# Mutations at the interface of a minibinder and a HEPN domain protein

A tryptophan flanked by basic and aliphatic side chains marks a largely helical site on the target, an MAE-28990/MAE-18760-like HEPN domain-containing protein from Actinomycetes. None of the binders described here was made or tested, and all structures and binding effects are predictions.

Target sequence: MTAEPVQLQLAENALEDIIGTFTRHTMAAAGYKWNHLRHRIIDGPAGDGIAAERAACWLRMISIVEIFGEALLRELDGDTARPVPGSWSQVTNFLKQRHYIDLHDIPGWDRLEACFLVRNAIAHGLGHFTAKQVEKGVPRKIRGAGVAVRDGMVVITAASLASCADVCRRFITDLDAYPQVGRRHG

Starting minibinder, 64 residues: MKEKLKEIIKEIEEFLEDLQIYYNFLKKTPGNPREKKEYFKMYDFVRNAFTEFKEELEEELKKL

Predicted complex (target, then binder):
């Protein structure tokens, strides 16, 4: 498919902005839909909208970290045609193997991992831990992120939500500070 | 709970159809190949998340 001939950079920018705007808003709508569905599961009829909004916020903050990590990997890969990561695990692996950035060395990695586990419990486990997750010590790790666990369920408080935001921001900052990011390999 | 899970599963299926509409728009629309590749990845991520959510709900429904 050929790109449309564009005589002005302004026209090209506007055409790209339409696509970006469409994508950004449809992704935001997906976030609202995700929050709506979990509200109906987690909180029951009438529901506690605060818990649902906190869960949605948590999911979105983790997505921002994942998107940043994927975007950073692409920046470091440059124009090289390489396999696209399909998961966060692949992003972490490719950053280590291709660019010698071991995310486990970043301060706060264990806390970020706990935040990802909370996201997984919200997104996939209906707020409850599976037997396999219990065997792997997931509830214990989640409490390390400051998240309450009551009757096998994740409880997100204002404090744990703020902690997640802080963990995500510190991780993004520390990852961005790597020498590889500042220099870019040519 | 059983009826609630069924309703939510159906709503996920309907939203996955919406995601397909958005994906098809992006596919047909000319644009920067690198940016479009990133946008497709965002849609794939969301589609996978909703699909996994649906699958887990279906497993829970079988237990009920």
């Amino acid at each position: 498919m050929t790109a449309e001939p564009v005589q002005l950079q302004l026209a090209e920018n506007a055409l790209e902005d339409i696509i970006g705007t469409f994508t950004r808003h449809t992704m935001a709508a997906a976030g609202y839909k995700w929050n709506h569905l979990r509200h109906r599961i987690i909180d029951g009829p009438a529901g506690d909208g605060i818990a649902a909004e906190r869960a949605a916020c948590w999911l979105r903050m983790i997505s921002i970290v994942e998107i940043f990590g994927e975007a950073l990997l692409r920046e470091l890969d440059g124009d090289t045609a390489r396999p696209v990561p399909g998961s966060w695990s692949q992003v972490t692996n490719f950053l280590k193997q291709r660019h010698y950035i071991d995310l486990h060395d970043i301060p706060g990695w264990d806390r970020l991992e706990a935040c990802f586990l909370v996201r997984n419990a919200i997104a996939h486990g209906l707020g409850h831990f599976t037997a396999k997750q219990v065997e792997k010590g997931v509830p214990r790790k989640i409490r390390g992120a400051g998240v309450a666990v009551r009757d096998g369920m994740v409880v997100i408080t204002a404090a744990s939500l703020a902690s997640c935001a802080d963990v995500c921001r510190r991780f993004i900052t520390d990852l961005d500070a790597y020498p590889q990011v500042g220099r870019r390999h040519g | 709970m059983k009826e609630k899970l069924k309703e939510i599963i159906k709503e996920i299926e309907e939203f996955l159809e919406d995601l397909q509409i958005y994906y098809n728009f992006l596919k047909k629309t000319p644009g920067n190949p690198r940016e479009k590749k990133e946008y497709f990845k965002m849609y794939d991520f969301v589609r996978n998340a909703f699909t996994e959510f649906k699958e887990e709900l279906e497993e829970e429904l079988k237990k009920l």

The binder laid two helices across the site, from target Ile19 and Phe22 past Trp34 to Arg40. Each round mutated the baseline, meaning the best design up to that point.

## Round 1: Phe25→Trp

By the model's reckoning, the Phe25→Trp variant bound more strongly than the starting design. In the binder's first helix, Phe25 had contacted only target Phe22. Tryptophan also reached target Ile19, Ala162, Ala165 and Arg169, and hydrogen-bonded to Asp166 and the Ala162 backbone. The indole's larger surface and polar NH probably suited this mixed patch. The mutation was carried forward.

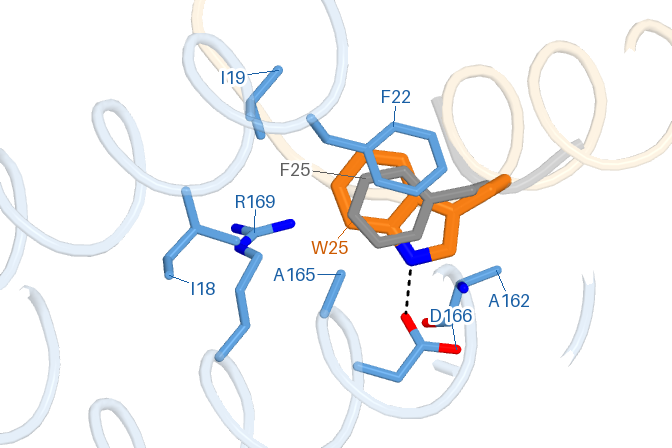
Phe25→Trp near target Phe22, Ala162 and Asp166, with the old binder laid onto the new pose (old side chain gray, new orange, target residues blue). These views use one predicted model apiece and draw its polar contacts as dashes; the discussion ignores those that don't recur across predictions.

## Round 2: Tyr22→Phe

Placed in the baseline, Tyr22→Phe shifted predicted binding favorably. This first-helix residue gave up a hydrogen bond to target Arg54 and contact with Ala158, kept target Phe22 and Thr26, and gained Thr23 and Met27. Without its hydroxyl, the ring may have settled better against the target's helix. Binder Glu35 also lost its proximity to the like-charged target Glu16. The mutation was retained.

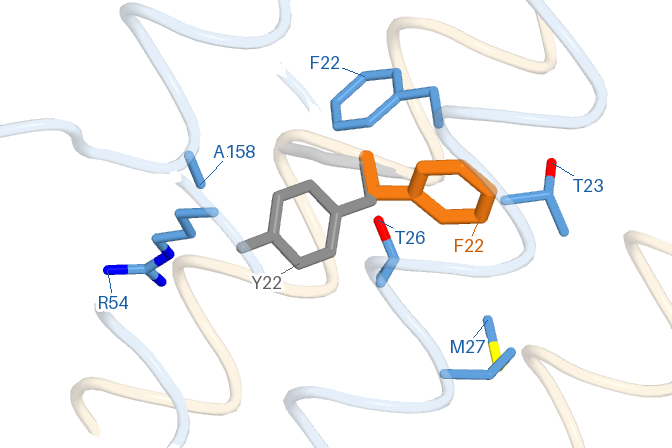
Tyr22→Phe with target Phe22, Thr23, Thr26, Met27 and Arg54.

## Round 3: Tyr39→Arg

Compared with the baseline, Tyr39→Arg was predicted to reduce affinity sharply. Arginine, in the second helix, formed a salt bridge with target Glu16 and kept Ile19 and Thr23, but lost Gly20. Binder Phe22 also left target Thr23 and Met27, so lost packing may have outweighed the new charge pair in this background. The mutation was dropped.

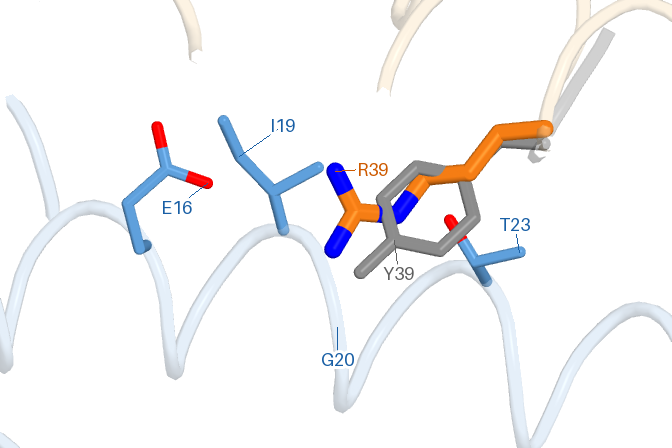
Tyr39→Arg with target Glu16, Ile19, Gly20 and Thr23.

## Round 4: Val46→Ala

The Val46→Ala variant was modelled as about as good a binder as the baseline. Valine, in the second helix, had rested against target Met27 and Ala30, which alanine only grazed. That packing apparently contributed little. The baseline stood.

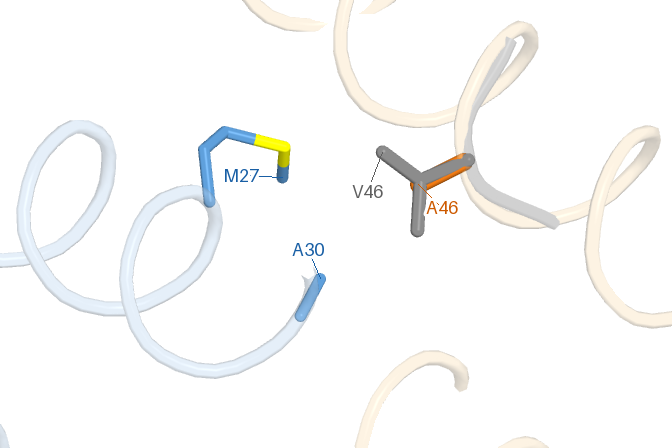
Val46→Ala with target Met27 and Ala30.

## Round 5: Lys10→Ala

Lys10→Ala left predicted binding roughly where it was. Neither side chain at this first-helix position engaged the target consistently, and lysine stayed.

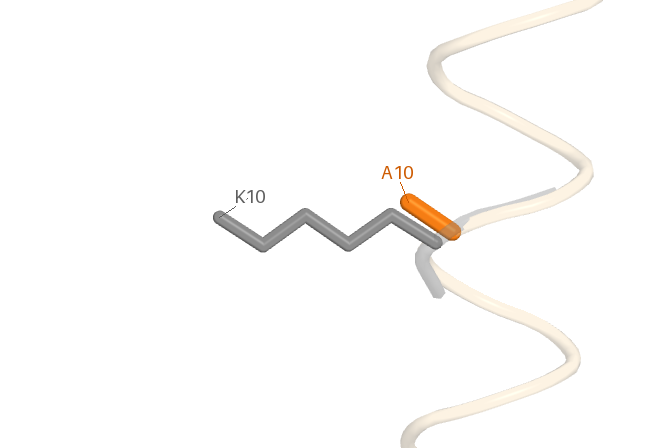
Lys10→Ala, with no target residue near enough to draw.

## Round 6: Phe15→Glu

Phe15→Glu was predicted to roughly preserve affinity. Glutamate lay against target Ala30 and Lys33 as the ring had, suggesting that this first-helix position did not need an aromatic group. It was not adopted.

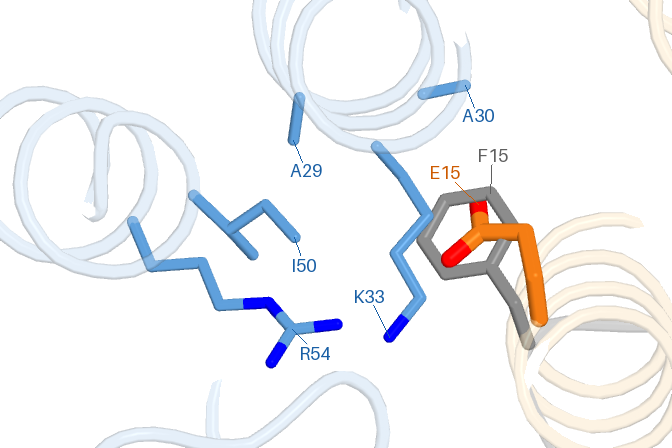
Phe15→Glu near target Ala30 and Lys33.

## Round 7: Ala49→Tyr

In the model, the Ala49→Tyr variant was a weaker binder than the baseline. Both residues met target Trp34 from the second helix, but the binder shifted, perhaps to accommodate the ring. Binder Asp18 lost its salt bridge to target Arg54 and, along with binder Ile21, left target Ala158. Alanine stayed.

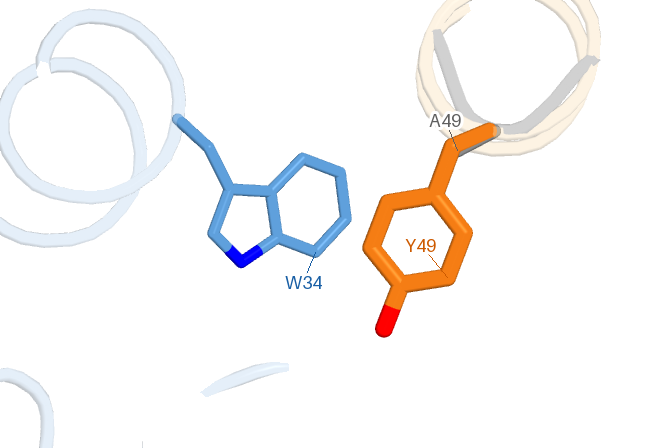
Ala49→Tyr beside target Trp34, with the old binder laid onto the new pose.

## Round 8: Phe15→Val

Introducing Phe15→Val left computed binding essentially unchanged. Valine kept target Lys33 but not Ala30, and binder Lys28 lost its salt bridge to target Asp166. Position 15 again appeared tolerant, and the baseline stood.

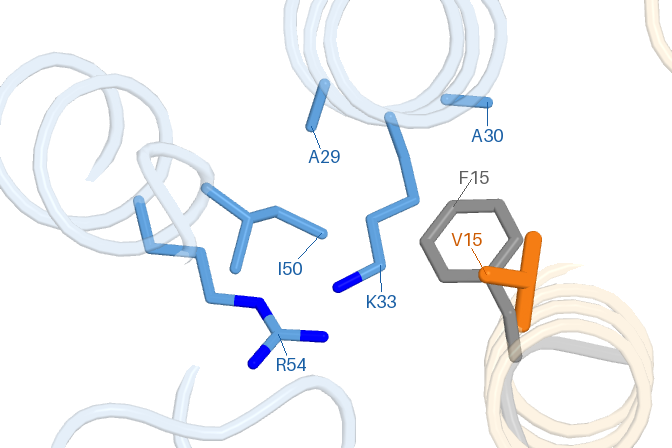
Phe15→Val near target Ala30 and Lys33.

## Round 9: Glu11→Lys/Phe15→Gln/Tyr39→Arg

Glu11→Lys/Phe15→Gln/Tyr39→Arg was predicted to enhance affinity greatly. In the first helix, Glu11 had formed salt bridges with target Lys33 and Arg40. Lysine gave these up, kept target Leu37 and reached Ile42 in a target loop. Binder Lys4, Glu7 and Ile8 also gathered around Ile42, while contacts with target Ile41 disappeared. Gln15 still met target Ala30 and Lys33, and Arg39 again paired with target Glu16.

Repacking around the loop may explain the gain, but no single mutation could be credited, and Tyr39→Arg alone had fared badly. All three were carried forward.

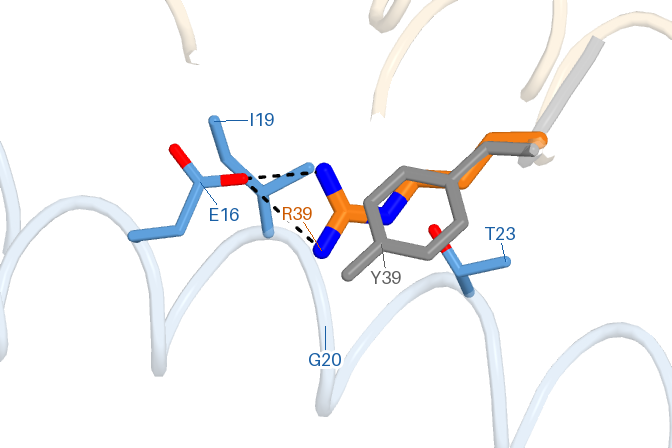
Tyr39→Arg with target Glu16, Ile19, Gly20 and Thr23.

## Round 10: Ile8→Val/Tyr23→Thr/Phe53→Trp

The Ile8→Val/Tyr23→Thr/Phe53→Trp variant was modelled as a far weaker binder than the new baseline. Shortening Ile8 removed its contacts with target Leu37, Arg40 and Ile42, and binder Lys4 and Glu7 also left Ile42. Position 23 made no lasting contact either way, while Trp53 in the second helix kept target Trp34, Leu37 and Arg38. Lost loop packing was a plausible cause, though not an isolated one. The set was discarded.

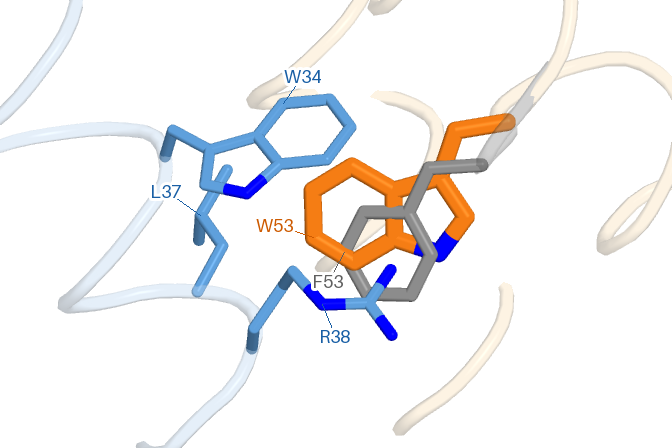
Phe53→Trp with target Trp34, Leu37 and Arg38.

## Round 11: Leu57→Met

Leu57→Met left predicted binding about where it was. Methionine, late in the second helix, met target Arg40 more fully than leucine had, but binder Ile8 lost target Leu37, possibly offsetting this. Leucine stayed.

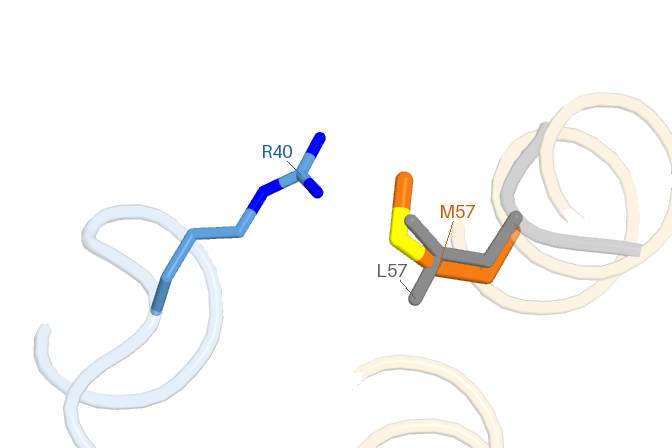
Leu57→Met beside target Arg40.

## Round 12: Lys10→Ala/Lys11→Glu/Ala49→Gly

Lys10→Ala/Lys11→Glu/Ala49→Gly was predicted to reduce affinity greatly. Glu11 regained its salt bridges to target Lys33 and Arg40, but it and binder Lys4 and Glu7 lost target Ile42. Glycine, which tends to destabilize helices, scarcely reached target Trp34. Because Lys10→Ala had earlier been neutral, the other two mutations were the likelier causes. None was kept.

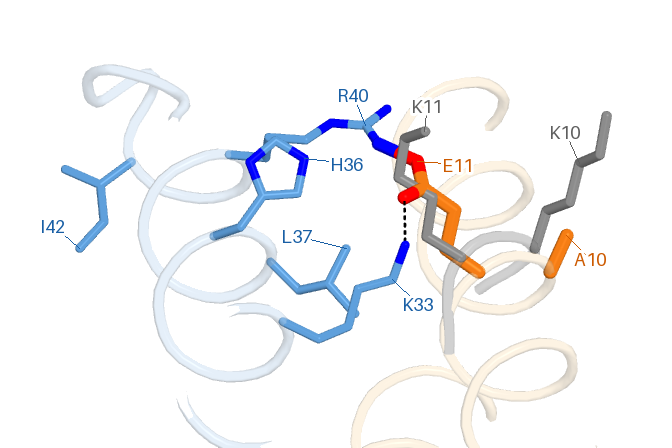
Lys11→Glu/Lys10→Ala with target Lys33, Leu37, Arg40 and Ile42.

## Round 13: Glu14→Gln/Phe22→Thr/Trp25→Tyr

By the model's estimate, the Glu14→Gln/Phe22→Thr/Trp25→Tyr variant bound far more weakly than the baseline. Gln14 lost only a marginal contact with target Lys33. Thr22 no longer reached target Thr23 or Met27. Tyr25 lost target Ile19 and Arg169, gained Met1, and replaced the indole's hydrogen bonding with a bond to the Asp166 backbone. The smaller side chains at 22 and 25 probably covered this patch less well, although their effects were not separated. The baseline stood.

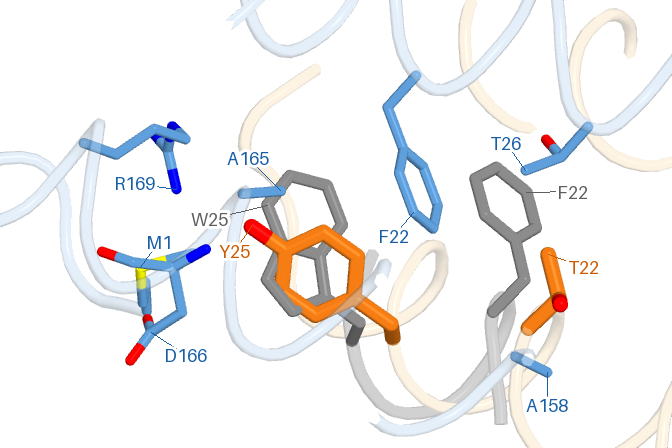
Trp25→Tyr/Phe22→Thr with target Phe22, Thr26, Ala165 and Asp166.

## Round 14: Phe50→Tyr

Placed in the baseline, Phe50→Tyr left computed binding much as it was. This second-helix residue gained hydrogen bonds to the backbone of target Ala30 and Trp34 but lost Lys33. The bonds may only have repaid the cost of desolvating the hydroxyl. Phenylalanine stayed.

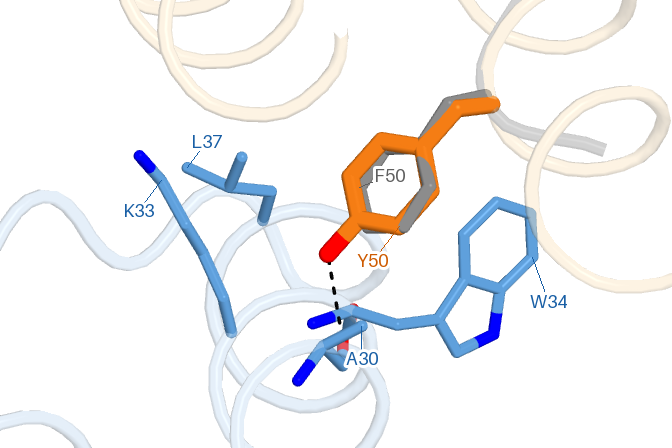
Phe50→Tyr with target Ala30, Lys33 and Trp34.

## Round 15: Phe53→Leu

Phe53→Leu was predicted to roughly preserve affinity. Leucine kept target Leu37 and Arg38 but lost Trp34, which gained a hydrogen bond to the backbone of binder Ala49. An aliphatic side chain seemed sufficient here, but it was not adopted.

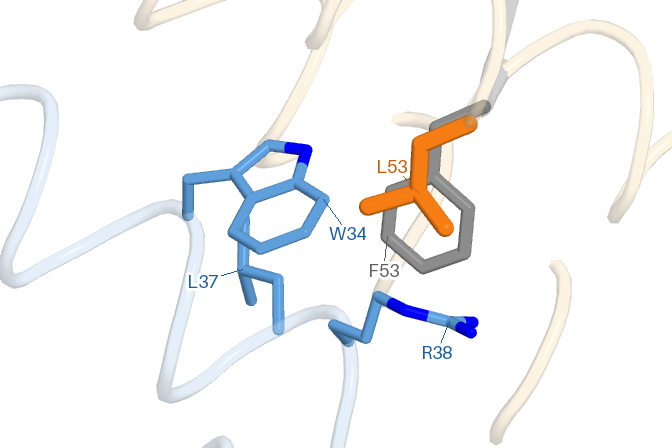
Phe53→Leu with target Trp34, Leu37 and Arg38.

## Round 16: Lys11→Glu/Gln15→Val/Glu60→Ile

The Lys11→Glu/Gln15→Val/Glu60→Ile variant was computed to be a far weaker binder than the baseline. Glu11 again paired with target Lys33 and Arg40 as the first helix lost its hold on Ile42. Val15 lost target Ala30, and Ile60 removed a second-helix salt bridge to target Arg40. Valine at 15 had been tolerated earlier, which pointed toward position 11 or 60. The set was discarded.

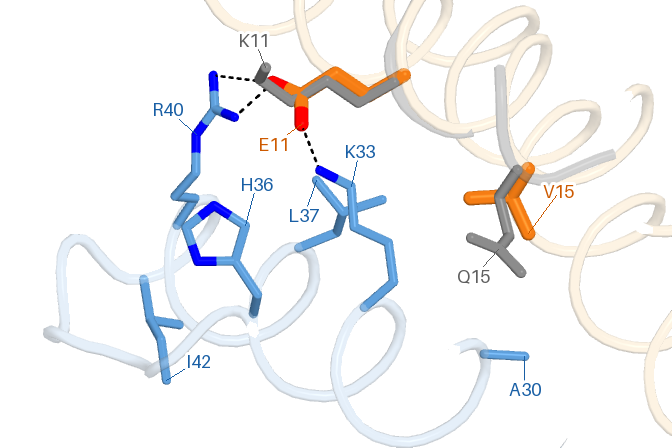
Lys11→Glu/Gln15→Val with target Ala30, Lys33, Arg40 and Ile42.

## Phe25→Trp/Tyr22→Phe/Glu11→Lys/Phe15→Gln/Tyr39→Arg

The best design overall combined the mutations of rounds 1, 2 and 9. It was predicted to bind far better than the start, with a confidently modelled interface.

Final sequence: MKEKLKEIIKKIEEQLEDLQIFYNWLKKTPGNPREKKERFKMYDFVRNAFTEFKEELEEELKKL

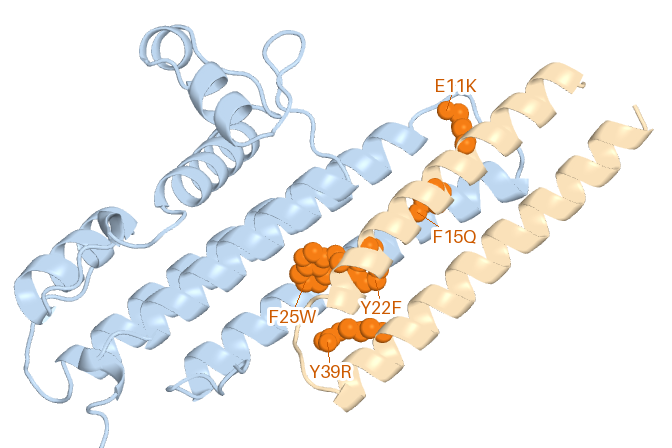
The final complex, with the target pale blue, the binder pale orange and side chains that differ from the start as orange spheres.

## What the target wants from a binder

The predictions favored aromatic binder residues around target Phe22: tryptophan at 25 for packing and hydrogen bonding, and phenylalanine rather than tyrosine at 22. At the other end, they favored binder Ile8 and Lys11 against target Leu37 and Ile42, although this evidence came only from combined mutations. Binder Arg39 was favored only alongside Lys11 and Gln15.

Around target Trp34, the predictions supported alanine at binder position 49, phenylalanine or tyrosine at 50, and phenylalanine or leucine at 53. Positions 10, 15, 46 and 57 tolerated the single mutations tried. The predictions argued against a bulky ring at 49, and against combinations that shrank residues 8, 22 or 25 or restored glutamate at 11. Added salt bridges did not appear to compensate for lost packing.